Shaping a minibinder against a KaiB domain

The target was a KaiB domain-containing protein from Hyphomicrobiales, and the sequence used may be just one domain of it. The family is named for KaiB, a component of the cyanobacterial circadian clock.

Target sequence: MSPSLDMNATGARCRLELYVAGDTLNSRRAAQNLKRLMEDLIEPVTVTTVDVLKEPKLAFEQGIFVTPSLIARDGERMSLVIGDLSDQELVVRSLEPLGLIANRRP

The binder was a helical miniprotein of 74 residues.

Starting binder sequence: MLRERLAIALEIFDSAEDPDDKIDAFSEAVEAYYGEIGDNSSIFVSDAIRAMEFDEDQFIYAYIMLKLLARELQ

Predicted starting complex, target first:
Amino acid sequence: MSPSLDMNATGARCRLELYVAGDTLNSRRAAQNLKRLMEDLIEPVTVTTVDVLKEPKLAFEQGIFVTPSLIARDGERMSLVIGDLSDQELVVRSLEPLGLIANRRP
Amino acid sequence: MLRERLAIALEIFDSAEDPDDKIDAFSEAVEAYYGEIGDNSSIFVSDAIRAMEFDEDQFIYAYIMLKLLARELQ
């Protein structure tokens, strides 16, 4: 059994990267909302969380100026969701073009 | 032009006492950057920054980001 299967894409097409600043109420809320979002996905994904205070250059290179933020990536395609993921309509609009979540109604 | 706007924003951010002035300076710098690279995201990001309640860690990150923006555009 591989000790670190969840560190890389294991047959998953898309990657979700959650960017947070430290371990604050905002960071925890975003993580909880991400768990809820995972229940609605129609494609397998790999998930990573980045603390921007520990890796500021990485966050800068990815265009993350504000936290919490989520990047959904499918190769060269990417979508940025700003905020703690509590706005479900925003999440659907942002992830639907990547085929990660089904459009329920307009 | 972009270099000057970023240097001004960094100076304002560093010297301001009012948190709202720090947030405004950061938002202005991000807006200027997105405008230079032609990215339509500038309005959404700027509005999101202004609407957020920054905690202490988010202010630290904003300062780091401002310094990185100012240096990368030399």

The site on the target centered on a loop running from Gly63 to Pro68, which includes Ile64, Phe65, Val66 and Thr67. Around it lay a helix bearing Pro56, Lys57, Ala59 and Phe60, loops bearing Ala21, Thr24, Val52 and Leu53, and a strand bearing Leu80 and Ile82. The binder faced this site with its second, third and fourth helices.

All structures and binding effects here came from computation, so they are plausible estimates and not measurements. A script chose the binder mutations, and each design was compared with the parent sequence, meaning the best one up to that point.

1. The first design changed phenylalanine 26 to methionine and tyrosine 34 to histidine. Predicted binding was far weaker. Both original rings projected from the binder's second helix onto the target's Phe65, whereas the variant could not be placed reliably on the target. A flexible chain and a smaller, more polar ring may have covered Phe65 poorly, though the blame could not be divided between them. The starting sequence remained the parent.

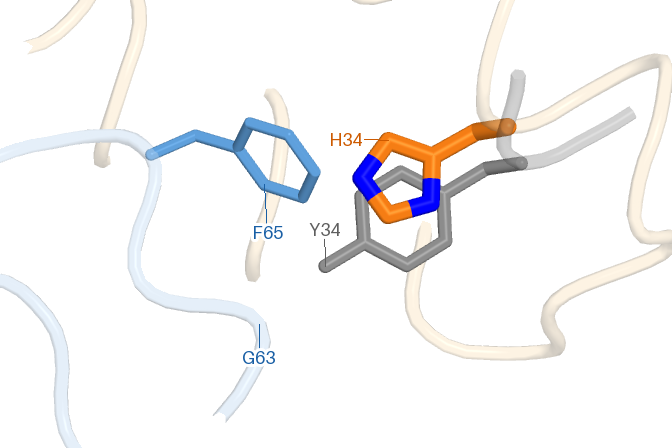
Tyrosine 34 to histidine near the target's Gly63 and Phe65, with the variant laid onto the parent's pose and, as in all close-ups, the old side chain gray, the new one orange and target residues blue. Here and below, any dashes link polar atoms that lie close in one sampled model; the text follows the consensus of the predictions, so the two can differ.

2. Changing tyrosine 61 to glutamine was predicted to impair binding. From the fourth helix, Tyr61 had reached in among the target's Val52, Ala59, Ile64, Phe65 and Thr67, hydrogen bonding to the backbone of Ile64. With glutamine, the modelled binding position became uncertain. A slim polar side chain was probably a poor filler for this largely hydrophobic pocket, and the mutation was dropped.

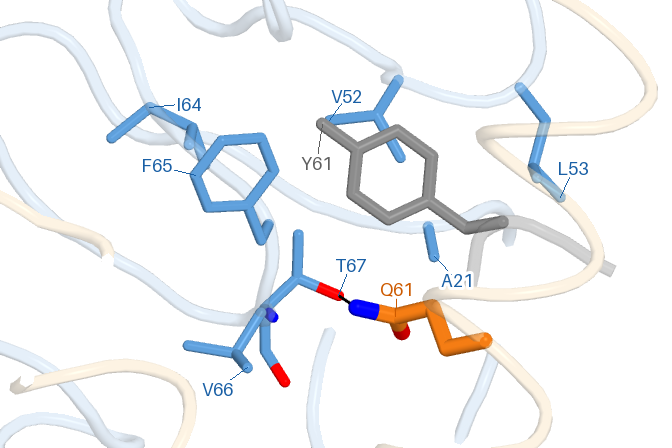
Tyrosine 61 to glutamine, with target residues including Val52, Ile64, Phe65 and Thr67.

3. Isoleucine 60 to glutamate, together with tyrosine 61 to phenylalanine, gave stronger predicted binding. Phe61 gave up the hydrogen bond but kept the same neighbors in the pocket. Next door, Glu60 rested against the target's Leu53, which isoleucine had only grazed, and the binder's Leu68 picked up the target's Pro56. Either mutation could have supplied the gain, but the hydroxyl at 61 appeared dispensable. This design became the parent sequence.

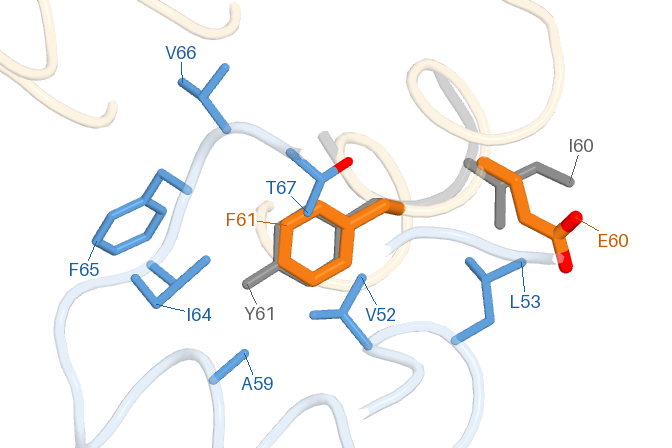
Tyrosine 61 to phenylalanine and isoleucine 60 to glutamate, with target residues including Val52, Leu53, Ala59 and Ile64.

4. The next design paired isoleucine 49 to threonine with leucine 68 to arginine, and was predicted to impair binding. In the third helix, Thr49 still met the target's Val66, but with a smaller, more polar side chain. In the fourth, Arg68 traded the target's Pro56 for Phe60 and stayed against Lys57, where the like charges may have repelled. New hydrogen bonds from the binder's Gln58 to the target's Phe65 backbone and Thr67 did not rescue the design, and neither mutation was kept.

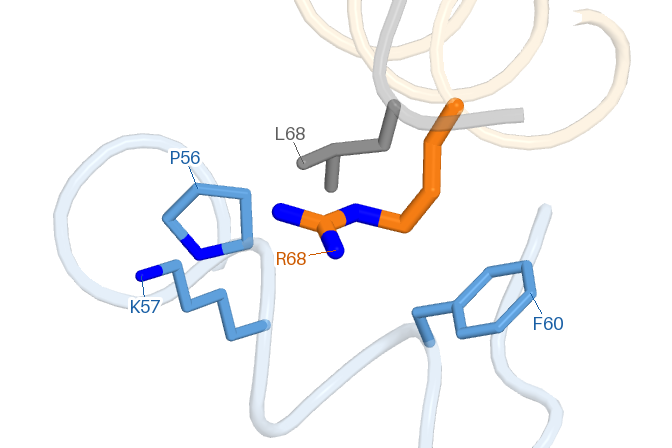
Leucine 68 to arginine beside the target's Pro56, Lys57 and Phe60.

5. With aspartate 57 to glycine and leucine 69 to isoleucine, predicted binding fell sharply. Near opposite ends of the fourth helix, Asp57 had lain against the target's Ala21, Thr24 and Leu53, and Leu69 against its Phe60. No dependable arrangement emerged for the variant. Glycine removes a side chain altogether, and both replacements suit helices less well, so either could have contributed. The parent sequence was unchanged.

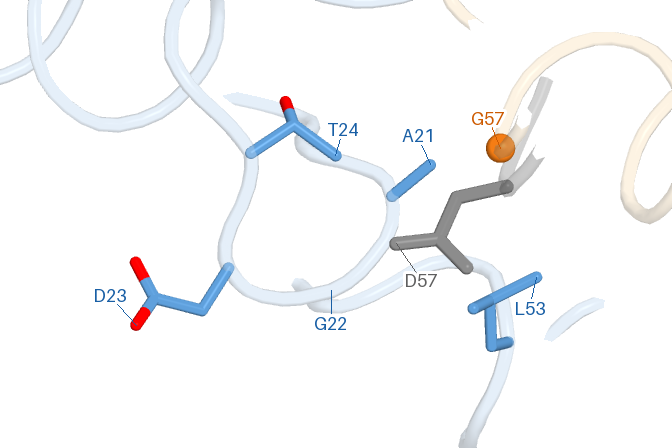
Aspartate 57 to glycine near the target's Ala21, Thr24 and Leu53.

6. Aspartate 57 to asparagine, combined with phenylalanine 61 to tyrosine, left predicted binding about the same. Asn57 kept the aspartate's neighbors and added a hydrogen bond to the target's Ala21 backbone, which an amide can donate and a carboxylate cannot. Tyr61 regained its bond to the target's Ile64 and touched Pro56 in place of Thr67. The extra hydrogen bonds brought no net benefit, perhaps because polar groups must shed water to form them, and the pair was set aside.

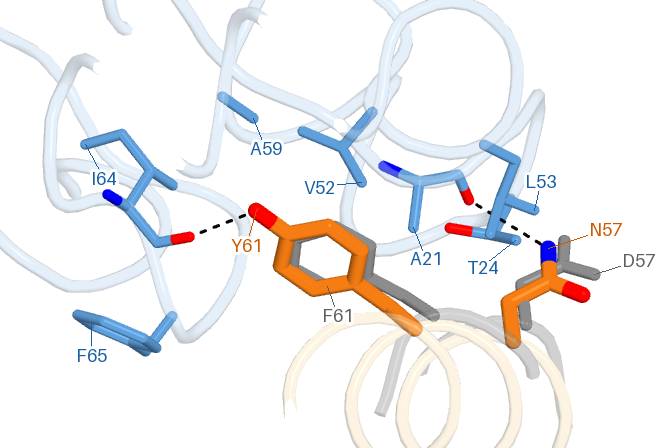
Phenylalanine 61 to tyrosine and aspartate 57 to asparagine, with target residues including Ala21, Thr24, Val52 and Ile64.

7. Predicted binding hardly moved when phenylalanine 44 was changed to tryptophan. Phe44, in the third helix, had only brushed the target's Ile82, and the larger ring found no consistent partner. Elsewhere, the binder's Asp55 gained the target's Thr24, while its Phe61 lost Ile64. Position 44 seemed peripheral in this parent, which was retained.

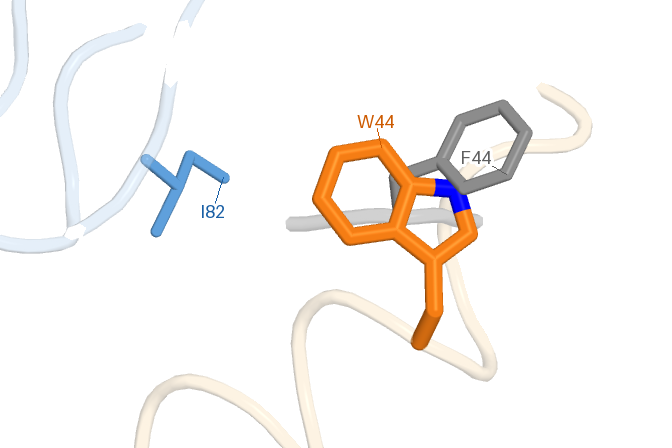
Phenylalanine 44 to tryptophan near the target's Ile82.

8. Aspartate 57 to proline was predicted to impair binding severely. The aspartate had nestled against the target's Ala21, Thr24 and Leu53, but the proline variant had no convincing placement. Proline lacks both a polar side chain and a backbone NH, and its rigid ring may have disturbed this end of the fourth helix. Taken with the glycine and asparagine designs, this suggested a preference for a short polar residue here. The mutation was discarded.

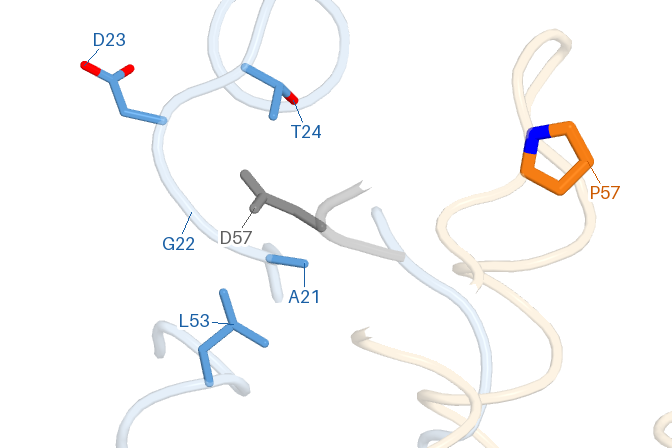
Aspartate 57 to proline, with the variant laid onto the parent's pose beside the target's Ala21, Thr24 and Leu53.

9. Changing alanine 70 to isoleucine made no appreciable difference to predicted binding. Although this position belonged to the fourth helix, neither side chain made lasting contact with the target. The added hydrophobic bulk presumably had nothing on the target to cover, and the parent sequence stayed as it was.

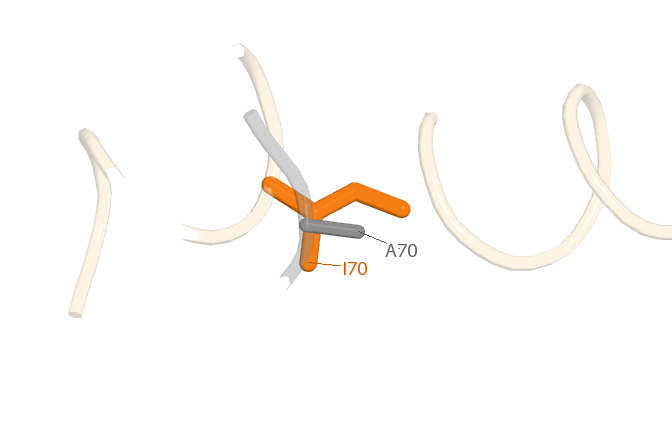
Alanine 70 to isoleucine, with no target residue near enough to be drawn.

10. Phenylalanine 26 to tyrosine was predicted to improve binding. The ring still lay against the target's Phe65, and now also formed a hydrogen bond to that residue's backbone. Since this was a lone mutation, the gain could be assigned to it. The hydroxyl probably helped by anchoring the second helix to the target's loop without sacrificing aromatic packing. The design became the new parent sequence.

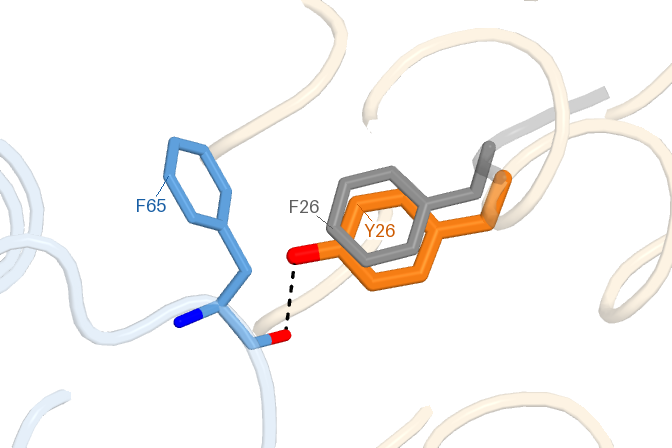
Phenylalanine 26 to tyrosine against the target's Phe65.

11. Methionine 52 to isoleucine and phenylalanine 61 to leucine together weakened predicted binding. Ile52, in the loop after the third helix, still touched the target's Val66. Leu61, however, reached only Val52, letting go of Ala59, Ile64, Phe65 and Thr67. Among other shifts, the binder's Tyr33 lost the target's Phe65 while its Val45 gained it. An underfilled pocket was the likelier explanation, though not an isolated one, and both mutations were dropped.

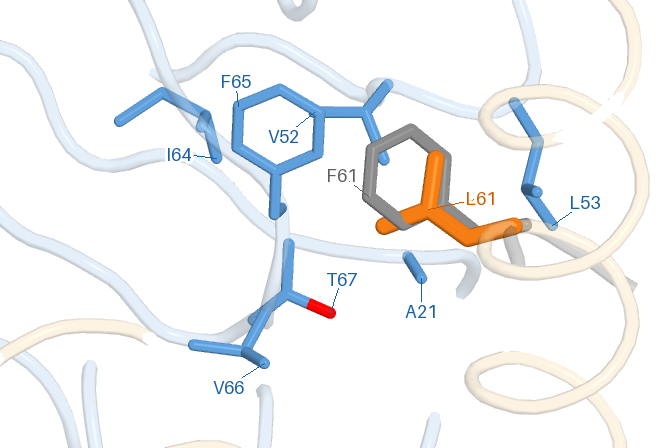
Phenylalanine 61 to leucine, with target residues including Val52, Ile64, Phe65 and Thr67.

12. Phenylalanine 44 to tryptophan and aspartate 57 to asparagine were then tried together, and predicted binding was stronger. Where Phe44 had by now settled against the target's Ile82, Trp44 spanned both Leu80 and Ile82, and the binder's neighboring Val45 joined it on Ile82. Asn57 again bonded to the target's Ala21 backbone. Both mutations had appeared in neutral designs, so the benefit may have depended on their pairing or on Tyr26 now being present. Both were carried forward in a new parent sequence.

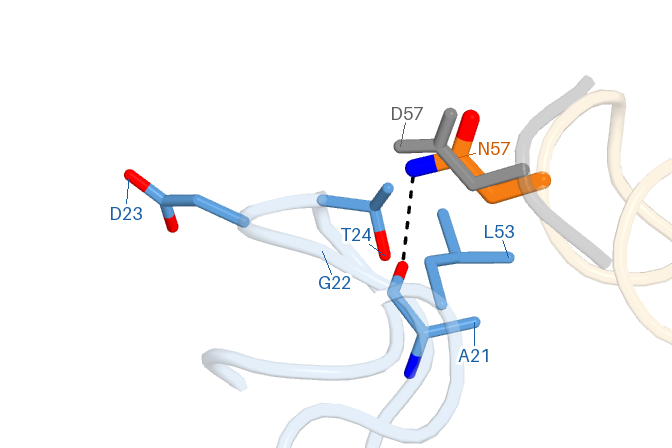
Aspartate 57 to asparagine beside the target's Ala21, Thr24 and Leu53.

13. A design with phenylalanine 61 to leucine and leucine 73 to valine was predicted to impair binding. Once again, Leu61 held on to the target's Val52 alone. Near the binder's C terminus, the shorter Val73 no longer reached the target's Phe60. The binder's Tyr33 also lost Phe60, and its Phe54 lost Val66. The repeated pattern at 61 suggested that being hydrophobic was not enough and that the pocket needed a broad ring. The parent was kept.

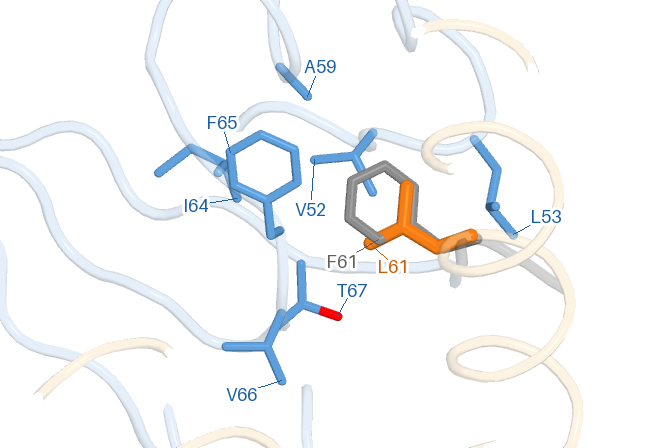
Phenylalanine 61 to leucine, with target residues including Val52, Ala59, Ile64 and Phe65.

14. Predicted binding was weaker after changing alanine 48 to arginine and leucine 69 to phenylalanine. Arg48, in the third helix, stayed on the target's Ile82 and added a hydrogen bond to its backbone, while Phe69 touched Phe60 and Phe65 just as leucine had. Yet the binder's Phe54 slipped off the target's Val66, and its Phe61 off Thr67. One or both bulkier side chains may have nudged the binder out of its fit, and neither was adopted.

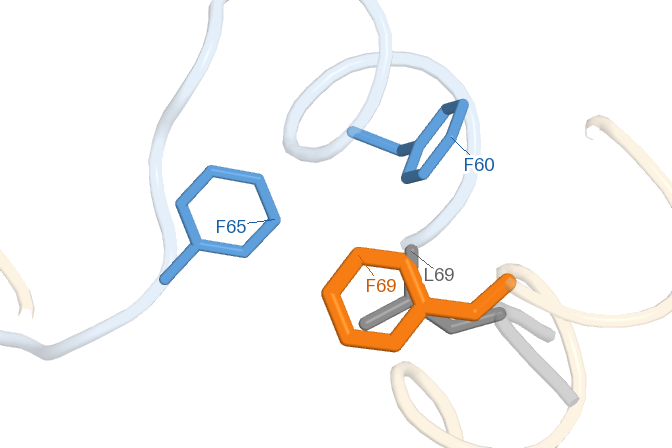
Leucine 69 to phenylalanine beside the target's Phe60 and Phe65.

15. Glutamine 58 to aspartate made predicted binding much weaker. From the fourth helix, Gln58 had leaned on the target's Val66 and hydrogen bonded to both the backbone and the side chain of Thr67. Asp58 kept only the side-chain bond, and the binder's Phe54 lost Val66 as well. Aspartate is shorter, charged and unable to donate a side-chain hydrogen bond, so it probably could not match the amide's grip on the loop. Glutamine stayed.

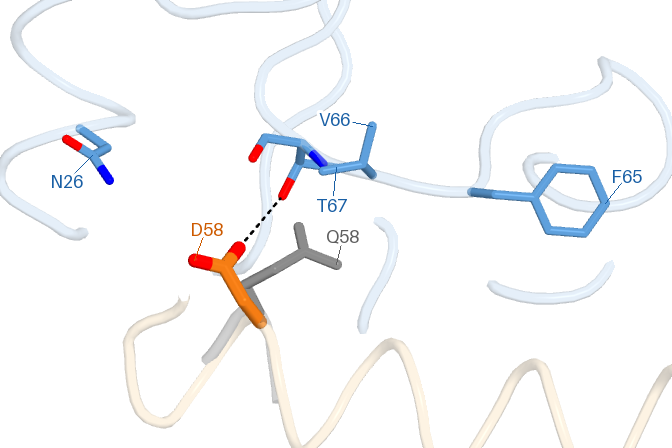
Glutamine 58 to aspartate near the target's Asn26, Phe65, Val66 and Thr67.

16. Tyrosine 26 to phenylalanine, along with isoleucine 49 to valine, was predicted to impair binding greatly. Phe26 still touched the target's Phe65 but lost the backbone hydrogen bond, and the smaller Val49 remained on Val66. The binder's Val45 moved from the target's Ile82 to Phe65, its Tyr33 left Phe65, and its Phe54 left Val66. This agreed with the value of the hydroxyl in design 10, although trimming position 49 may have added to the loss. The parent sequence stood.

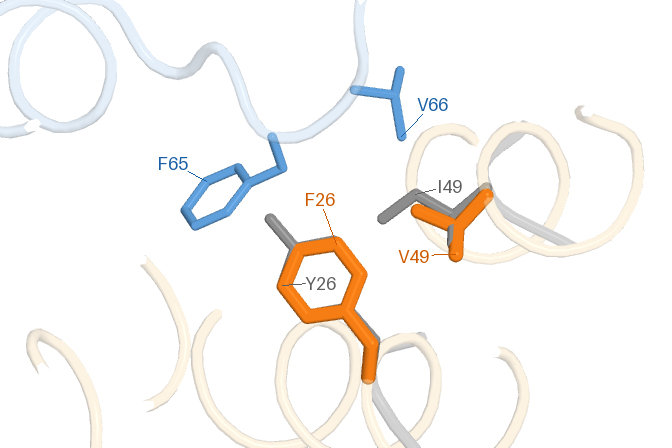
Tyrosine 26 to phenylalanine and isoleucine 49 to valine, with the target's Phe65 and Val66.

17. Tyrosine 34 to methionine, with phenylalanine 54 to tryptophan, left predicted binding essentially unchanged. Met34 took over the tyrosine's contact with the target's Phe65, suggesting that a ring was not essential there. Trp54, in the loop before the fourth helix, made no stable contact where phenylalanine had touched the target's Val66. The binder's Phe61 picked up Val66, perhaps compensating. Neither mutation was carried forward.

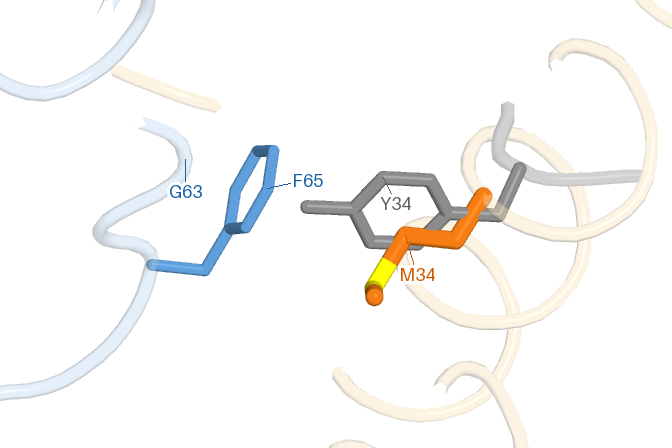
Tyrosine 34 to methionine near the target's Gly63 and Phe65.

The best design overall was design 12, with a confidently modelled interface and far stronger predicted binding than the start. It carried phenylalanine 26 to tyrosine, phenylalanine 44 to tryptophan, aspartate 57 to asparagine, isoleucine 60 to glutamate and tyrosine 61 to phenylalanine.

Final binder sequence: MLRERLAIALEIFDSAEDPDDKIDAYSEAVEAYYGEIGDNSSIWVSDAIRAMEFDENQFEFAYIMLKLLARELQ

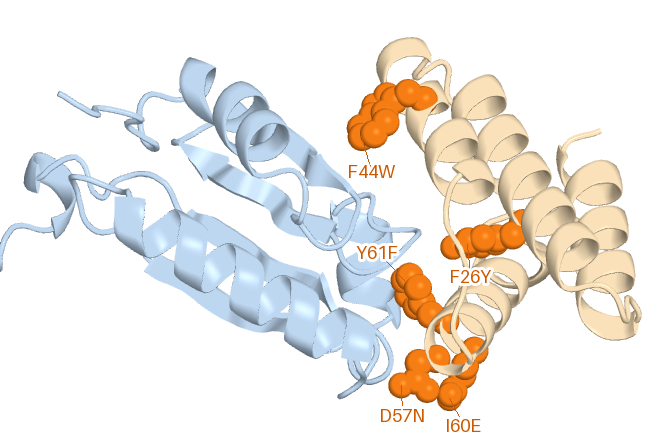
The whole final complex, with the target pale blue, the binder pale orange and the side chains that differ from the start shown as orange spheres.

For this target, the predictions favored hydrophobic cover over its exposed side chains, combined with well-placed hydrogen bonds to its backbone. The target's Phe65 and Phe60 were covered by the binder's Tyr26, Val30, Tyr33, Tyr34, Met65, Leu68, Leu69 and Leu73, and its Val66 by Ile49, Met52 and Phe54. The clearest preferences on the binder were an aromatic ring at 61 to fill the pocket by the target's Val52 and Ile64, tyrosine at 26 to reach the Phe65 backbone, and glutamine at 58 to hold Thr67. Tryptophan at 44 over the target's Leu80 and Ile82 and asparagine at 57 by Ala21 were favored as a pair, while Glu60 was supported only alongside Phe61.

The predictions argued against glutamine or leucine at binder position 61, proline at 57 and aspartate at 58. With less certainty, because the mutations came in pairs, they also disfavored methionine at 26, histidine at 34, glycine at 57, smaller residues at 49 or 73, arginine at 48 or 68, and isoleucine or phenylalanine in place of Leu69.